# Nanobody variants against Pseudomonas DndE

Target, the DNA sulfur modification protein DndE: MIDRVRLTAAAKNQLITIKKRTGIVHYNSICRHAMCISLSASSDLVVERLSFSEGLEIDWSVLTGGNEELYINIIKASLGKEDVSEELLKDMATAHIHRGLSYIFSRPDNELFSSALLG

Starting nanobody (VHH, 121 residues): QVQLQESGGGLVQAGGSLRLSCAASGTILSTSKVGWYRQAPGKEREFVAAIIGRGVLFYADSVKGRFTISRDNAKNTVYLQMNSLKPEDTAVYYCAVGRRLSLDEEEFDYWGQGTQVTVSS

Predicted structure:
Amino acid sequence: MIDRVRLTAAAKNQLITIKKRTGIVHYNSICRHAMCISLSASSDLVVERLSFSEGLEIDWSVLTGGNEELYINIIKASLGKEDVSEELLKDMATAHIHRGLSYIFSRPDNELFSSALLG
Amino acid sequence: QVQLQESGGGLVQAGGSLRLSCAASGTILSTSKVGWYRQAPGKEREFVAAIIGRGVLFYADSVKGRFTISRDNAKNTVYLQMNSLKPEDTAVYYCAVGRRLSLDEEEFDYWGQGTQVTVSS
Repeated sequence: MIDRVRLTAAAKNQLITIKKRTGIVHYNSICRHAMCISLSASSDLVVERLSFSEGLEIDWSVLTGGNEELYINIIKASLGKEDVSEELLKDMATAHIHRGLSYIFSRPDNELFSSALLG
Repeated sequence: QVQLQESGGGLVQAGGSLRLSCAASGTILSTSKVGWYRQAPGKEREFVAAIIGRGVLFYADSVKGRFTISRDNAKNTVYLQMNSLKPEDTAVYYCAVGRRLSLDEEEFDYWGQGTQVTVSS
């Protein structure tokens, strides 16, 4: 079970910048979209050990908008198996959110008003 | 019966490259946890890299940026591309497969016999 997700200091700064550029009110909406963008990407996901010093924590229930099991099942589907450890699921959620934030952060301003702006 | 066959080891000079292969029969690697481990004489076996499920990758800090794990689903084979090799990389390299998708080293069900990699200075 995932109870919360931790962000690195770098990812926290990306999130703050994305919020300013998009006008989106809630960090959880940005993080949720980031996760979906990363899950849709065709490139392989590299999962790394991260330092969360000076970062941010978001409750999983808040991040998912109360749809905790839905997003866990989407992550399992991305792996092609149901028998997945809780620790791996947490690491994958963290990795997808970080990669997705980096993708959004790198977008030019004219692409920030796409479907990524949905709350 | 699951069988794993490593190949591609050998002697190479420092700074050189090798590509290891792990070919499998009796299991499908594209939805498995496939890991590379290595053991130098007198040392404990250590994790090198893994590919889990449909393309989730892990690397040990000591090889990150130098080694790349990949998979060819049509050949049911996993590769370890090793670049910028150092004498410290000298070891027997083992391929391992686990059916449960976890980070736990002890959850590998099958191991190959190993292939020697020797990096000379």

The site comprised the target's Asp44–Glu48 loop and a stretch from Ala77 to Met92, where two helical segments flank the Gly80–Ser85 loop. In the starting design, CDR2 formed backbone hydrogen bonds with target Leu45 and Val47, and CDR3 did so with target Asp83 and Ser85. Hydrophobic binder side chains rested against target Leu79, Leu88 and Met92.

All structures and binding effects were computed, not measured. Numbering is sequential along each chain, not an antibody scheme. Each variant was built on the baseline, the best design up to that point. Below, residues belong to the binder unless marked as the target's.

## V56H/L57I

The V56H/L57I variant showed poorer predicted binding. In CDR2, Val56 had contacted target Leu79 and Met92, while Leu57 lay against target Asp44 and Val46 and paired with that loop's backbone. The variant could not be placed reliably. A polar histidine may have suited the hydrophobic patch poorly, though neither mutation was tested alone.

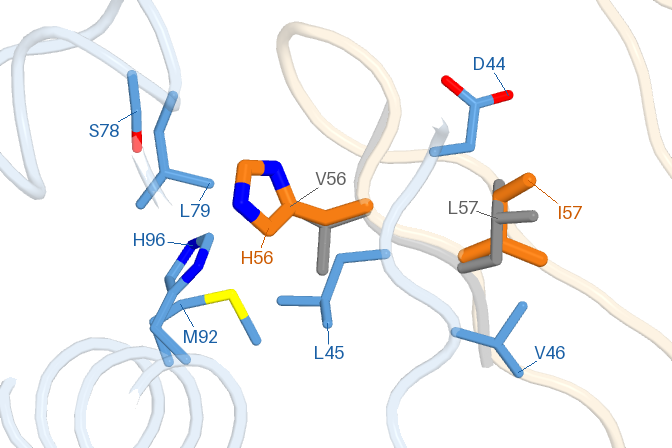
V56H/L57I near target Leu45, Val46, Leu79 and Met92, with old side chains gray, new ones orange and target residues blue. Each close-up shows one of several predicted models, with close polar atoms joined by dashes; some don't hold up in repeat predictions, and the text doesn't count them.

## G53L/G55W

With G53L/G55W applied, predicted binding was greatly reduced. Gly53 had only grazed target Leu79, and Gly55 had shared a backbone hydrogen bond with target Leu45. No dependable binding mode emerged. Two bulky side chains may have crowded the CDR2 turn or restricted its backbone.

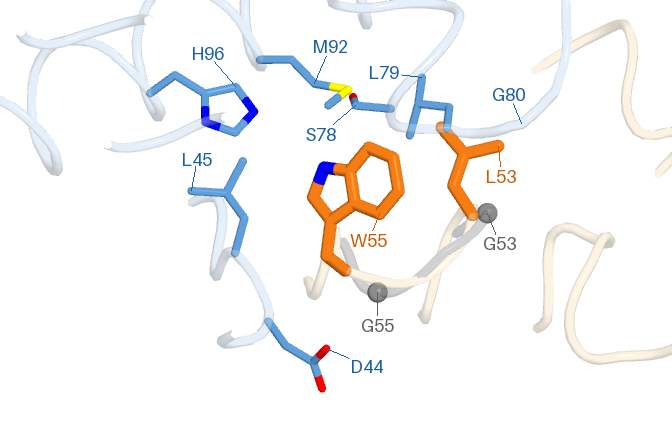
G53L/G55W overlaid on the earlier pose, near target Leu45, Leu79 and Met92.

## G55D/L101H

Against the baseline, G55D/L101H was predicted to be far weaker. Gly55 had bonded to target Leu45, while Leu101 in CDR3 had nestled among target Leu79, Lys81 and Val84. The variant's placement was uncertain. Possible causes were repulsion between Asp55 and target Asp44, or a polar ring in the space leucine had filled.

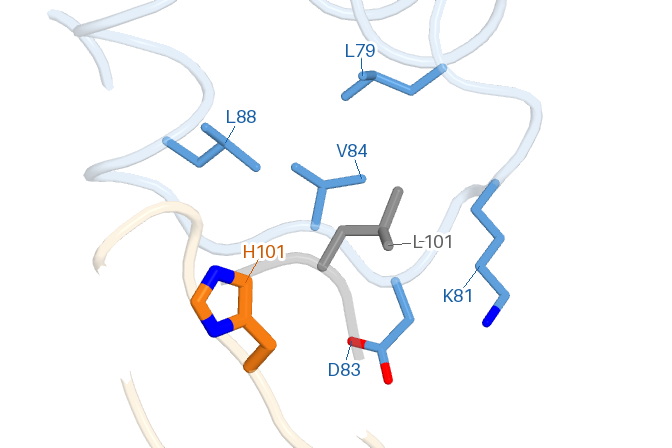
L101H overlaid on the earlier pose, near target Leu79, Lys81 and Val84.

## G55N/L103Y

G55N/L103Y greatly enhanced predicted affinity and became the baseline. Leu103 in CDR3 had contacted only target Leu88. Tyr103 kept that contact, extended along the helix to target Glu87 and Asp91, and hydrogen-bonded to the latter. Tyrosine plausibly suited this mixed surface, offering a ring to the leucine and a hydroxyl to the carboxylate.

Asn55 retained the backbone bond to target Leu45 and added contact with target Asp44. Elsewhere, Thr31 met target Gly80, Val56 met target Leu45, and Arg54 bonded to the backbone of target Ala77. The gain could not be assigned to either mutation alone.

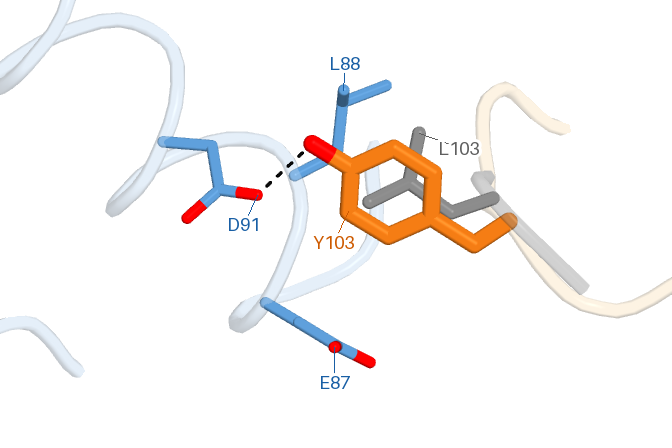
L103Y beside target Glu87, Leu88 and Asp91.

## T31I

The T31I variant showed much poorer predicted binding. Thr31 in CDR1 had sat against target Gly80, whereas Ile31 merely brushed target Lys81. Arg54 also lost its hydrogen bonds to the backbone of target Ala77, Ser78 and Leu79. New contacts from Ile52 to target Leu88 and from Asn55 to target Ser43 did not compensate. The larger, nonpolar isoleucine apparently fitted poorly against the loop and disturbed neighbouring CDR2.

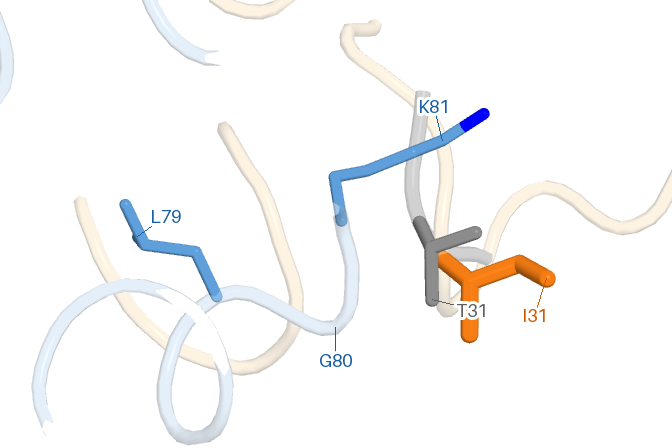
T31I beside target Leu79, Gly80 and Lys81.

## F58K/E106D

With F58K/E106D applied, predicted binding was enhanced, and both mutations were carried forward. Phe58 in CDR2 had touched target Val47 and Leu88, and Lys58 kept only the valine contact. Position 106 in CDR3 had no lasting target contact before or after. Lysine's methylene chain can lie against a hydrophobic residue while its charge stays solvated, but the contacts did not explain the gain.

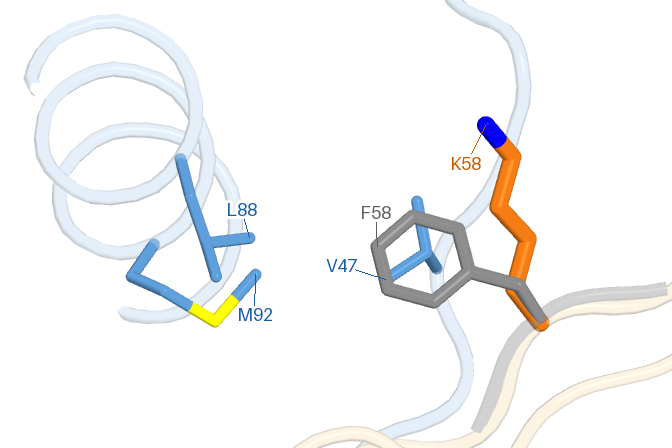
F58K near target Val47, Leu88 and Met92.

## T31I/R99L

Compared with the baseline, T31I/R99L was computed to bind far more weakly. Ile31 again gave up the contact with target Gly80. In CDR3, Arg99 had made a backbone hydrogen bond to target Lys81, while Leu99 made no consistent contact. Arg54, Lys58 and Arg100 also lost packing against target Leu79, Val47 and Ser85, respectively. Since T31I was harmful alone, the cost of R99L remained unclear.

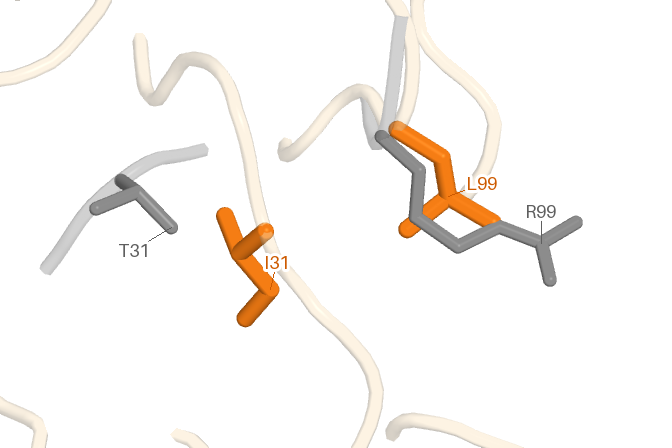
T31I/R99L with the old binder overlaid on the new pose and no target residue near enough to draw.

## T31I/S32N

T31I/S32N diminished predicted affinity. Ser32 in CDR1 had scarcely reached target Lys81, and Asn32 formed a hydrogen bond to it. Ile31, however, once more lost the contact with target Gly80. Given the earlier single mutant, isoleucine was the likely liability.

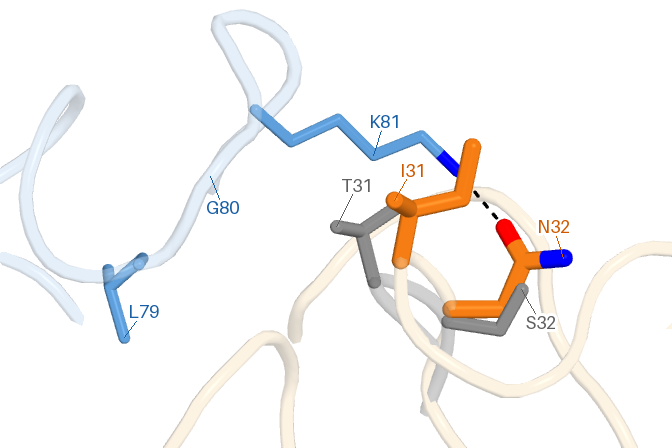
T31I/S32N beside target Leu79, Gly80 and Lys81.

## S32N

The S32N variant showed better predicted binding and became the baseline. With Thr31 left in place, Asn32 again turned a glancing contact with target Lys81 into a hydrogen bond. Asparagine is longer than serine, and its amide oxygen can accept a bond from lysine, so the extra reach probably helped. In the preceding pair, T31I had evidently masked a useful mutation.

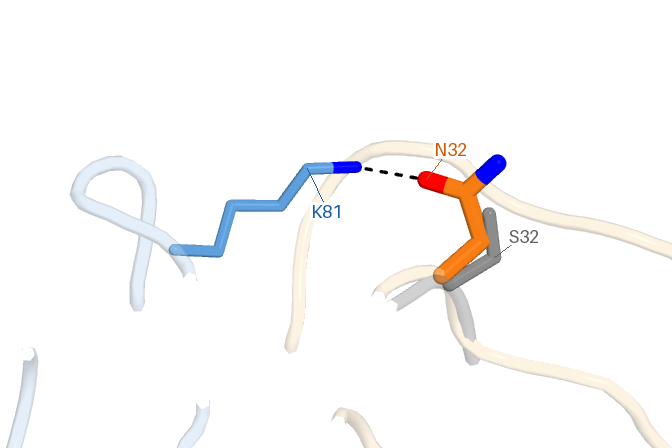
S32N beside target Lys81.

## R100K/L101R

With R100K/L101R applied, modelled binding fell sharply. Arg100 had formed a salt bridge with target Asp83. Leu101 had packed among target Leu79, Lys81 and Val84 while pairing with the backbone of target Asp83 and Ser85. The variant gave no trustworthy complex. A positive charge in that largely nonpolar niche, beside a lysine, was probably unfavorable, though R100K may also have contributed.

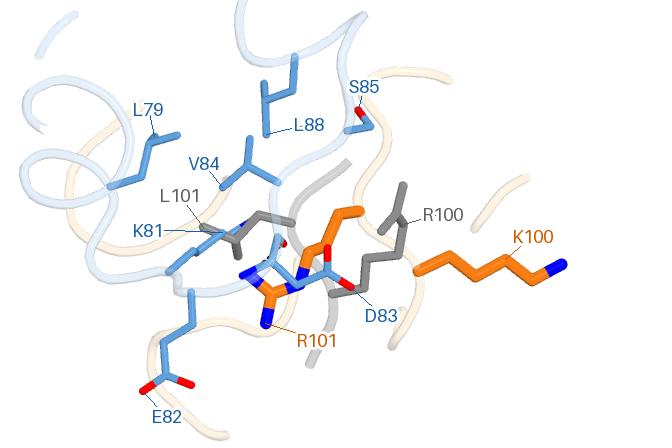
R100K/L101R near target Leu79, Lys81, Asp83 and Val84.

## L101F/Y103L

Relative to the baseline, L101F/Y103L was predicted to be weaker. Phe101 touched only target Lys81, losing leucine's other packing and its backbone bonds. Leu103 contacted target Val47, Leu88, Asp91 and Met92, but had no hydroxyl to bond with the aspartate. Thr31, Asn32 and Arg54 also lost contacts along target Leu79–Lys81. Hydrophobicity alone seemed insufficient at these positions, where shape and hydrogen bonding probably mattered too.

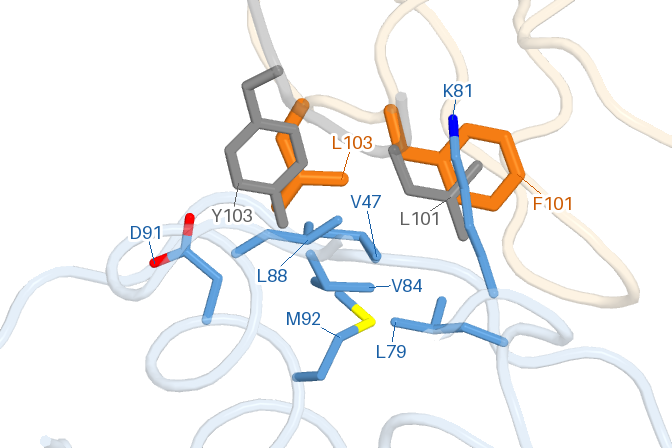
L101F/Y103L near target Leu79, Lys81, Leu88 and Asp91.

## L57V/R100K

L57V/R100K greatly diminished predicted affinity. The shorter Val57 kept the backbone pairing and the contact with target Val46 but no longer reached target Asp44. Lys100 still lay against target Asp83 and Ser85, yet the salt bridge was gone. Lysine may have lacked the reach and geometry of arginine's guanidinium group. Both mutations were conservative, and their costs could not be separated.

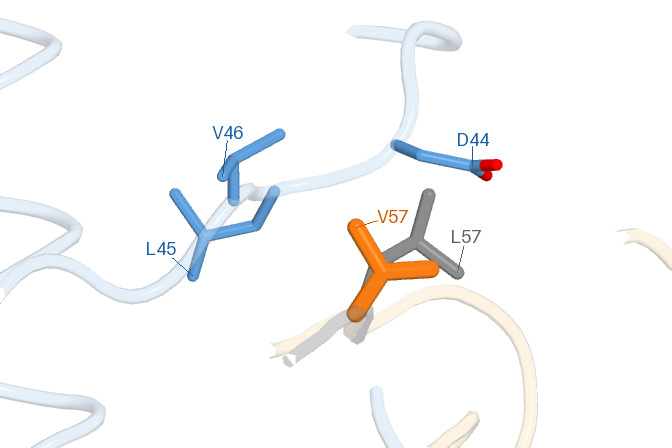
L57V beside target Asp44, Leu45 and Val46.

## N55A/Y59V

The N55A/Y59V variant showed much poorer computed binding. Asn55 had bonded to the backbone of target Leu45, and Tyr59 had rested on target Val46. The new complex was too uncertain to interpret. Glycine and asparagine adopt some turn conformations more readily than alanine, and valine is much smaller than tyrosine, so either mutation could have loosened CDR2's hold.

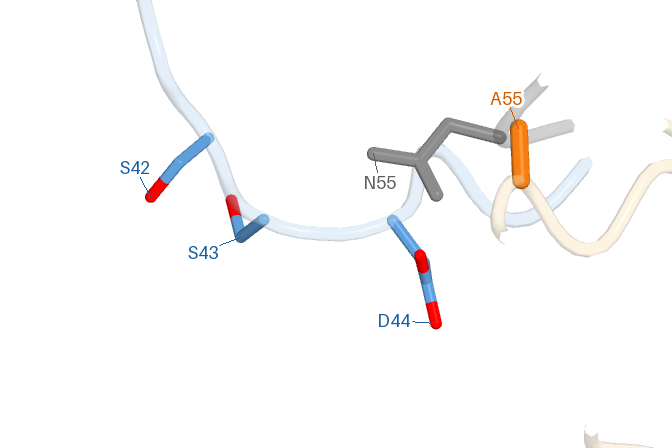
N55A overlaid on the earlier pose, near target Ser42, Ser43 and Asp44.

## N55Y/Y59V

With N55Y/Y59V applied, predicted binding was greatly reduced. Tyr55 traded the backbone bond for packing against target Leu45, Leu79 and Met92, and the binder shifted. Val59 made no stable contact, Thr31 left target Gly80, and Arg54 lost its bonds to target Ala77 and Ser78. The new ring may have pulled the interface out of register, although Y59V, shared with the preceding variant, could account for much of both losses.

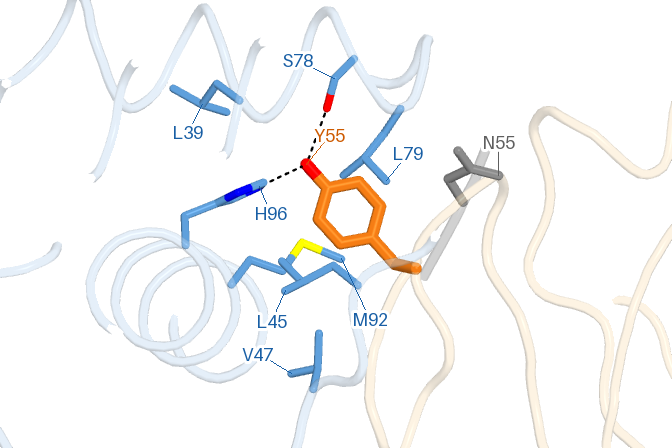
N55Y near target Leu45, Leu79 and Met92.

## I52H/Y103A

Against the baseline, I52H/Y103A was modelled as far weaker. His52 in CDR2 contacted target Leu88, which Ile52 had only skimmed. Ala103, however, hardly reached the helix, giving up tyrosine's packing and its hydrogen bond to target Asp91. Framework Lys64 also lost its salt bridge with target Glu48. Removing the tyrosine was the more obvious cause, but it was not isolated.

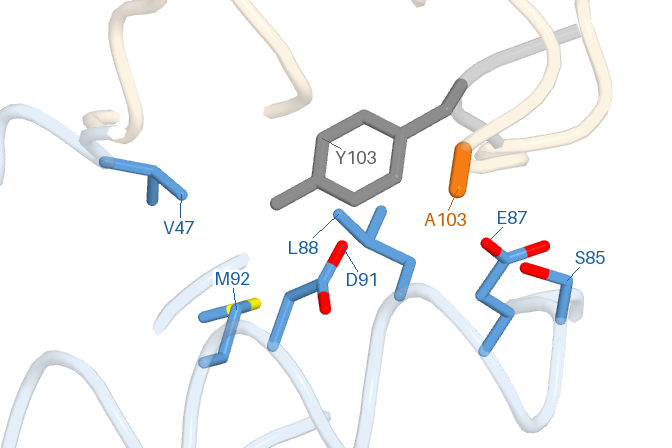
Y103A near target Glu87, Leu88 and Asp91.

## T31S/S102P

T31S/S102P severely diminished predicted affinity. Thr31 had contacted target Gly80, while Ser102 in CDR3 had only lightly touched target Ser85 and Leu88. No reliable arrangement was found for the variant. Proline may have distorted the backbone pairing of adjacent Leu101, and serine lacked the threonine methyl group that may have aided packing.

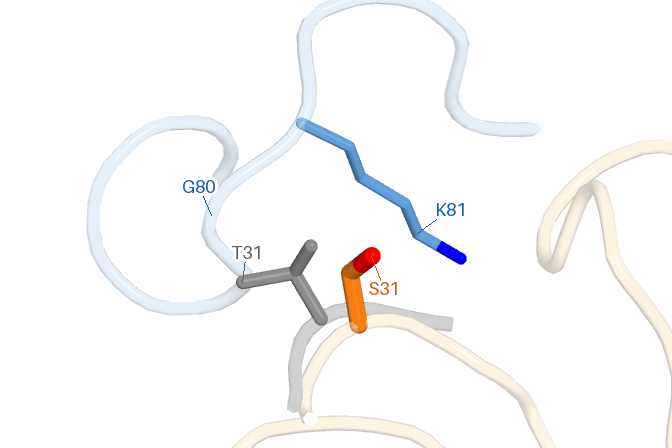
T31S beside target Gly80 and Lys81.

## R99K/R100L

The R99K/R100L variant showed much poorer predicted binding. Lys99 lost the hydrogen bond to target Lys81. Leu100 gave up the salt bridge and instead packed against target Lys81, Val84 and Leu88, bonding to the backbone of target Ser85. Leu101 left target Leu79 and met target Asp83, and both Thr31 and Asn32 lost their contacts. CDR3 appeared to have slipped by one residue, with the new leucine taking over part of Leu101's role.

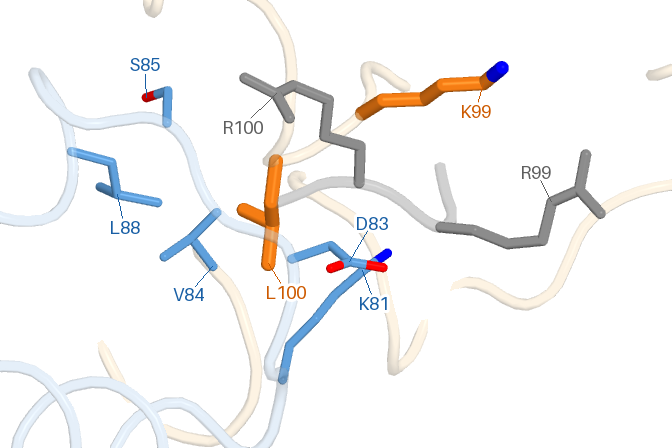
R99K/R100L near target Lys81, Asp83, Val84 and Ser85.

## Final design

The best design carried S32N/G55N/F58K/L103Y/E106D. It was predicted to bind far better than the starting nanobody, with a confidently modelled interface.

Final sequence: QVQLQESGGGLVQAGGSLRLSCAASGTILSTNKVGWYRQAPGKEREFVAAIIGRNVLKYADSVKGRFTISRDNAKNTVYLQMNSLKPEDTAVYYCAVGRRLSYDEDEFDYWGQGTQVTVSS

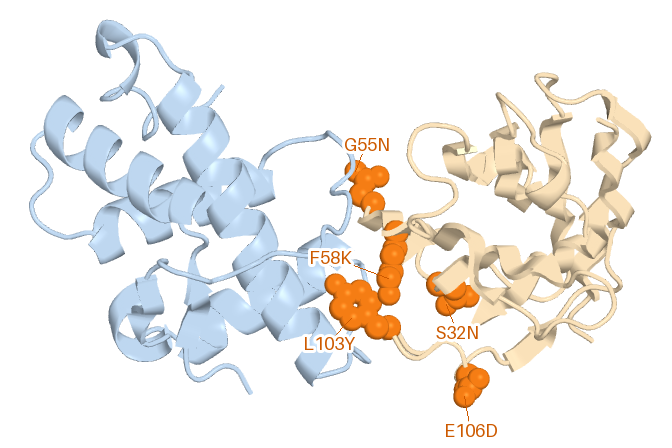
The final complex, with the target pale blue, the binder pale orange and the side chains changed from the start as orange spheres.

## What DndE wanted from a binder

The predictions favored backbone pairing with both target loops. In CDR2, Asn55 and Leu57 paired with target Leu45 and Val47, supported by hydrophobic packing from Val56 and Tyr59. Arg54 bonded to the backbone of target Ala77–Leu79, and position 58 did not need an aromatic ring. In CDR3, Leu101 combined backbone pairing with an aliphatic side chain that fitted against target Leu79 and Val84.

Around this core, the models preferred polar groups with enough reach: Asn32 and Arg99 at target Lys81, Arg100 at target Asp83, Lys64 at target Glu48, and Tyr103 spanning target Leu88 and Asp91. The small, polar Thr31 suited target Gly80.

The clearest mutation to avoid was T31I, which lowered predicted binding on its own. Evidence from paired mutations also argued against aromatic or charged residues at 101, replacing the arginine at 100, shrinking Tyr59 or Tyr103, adding bulk at 53 or 55, and placing proline at 102. New hydrophobic contacts did not make up for lost hydrogen bonds and salt bridges in these predictions.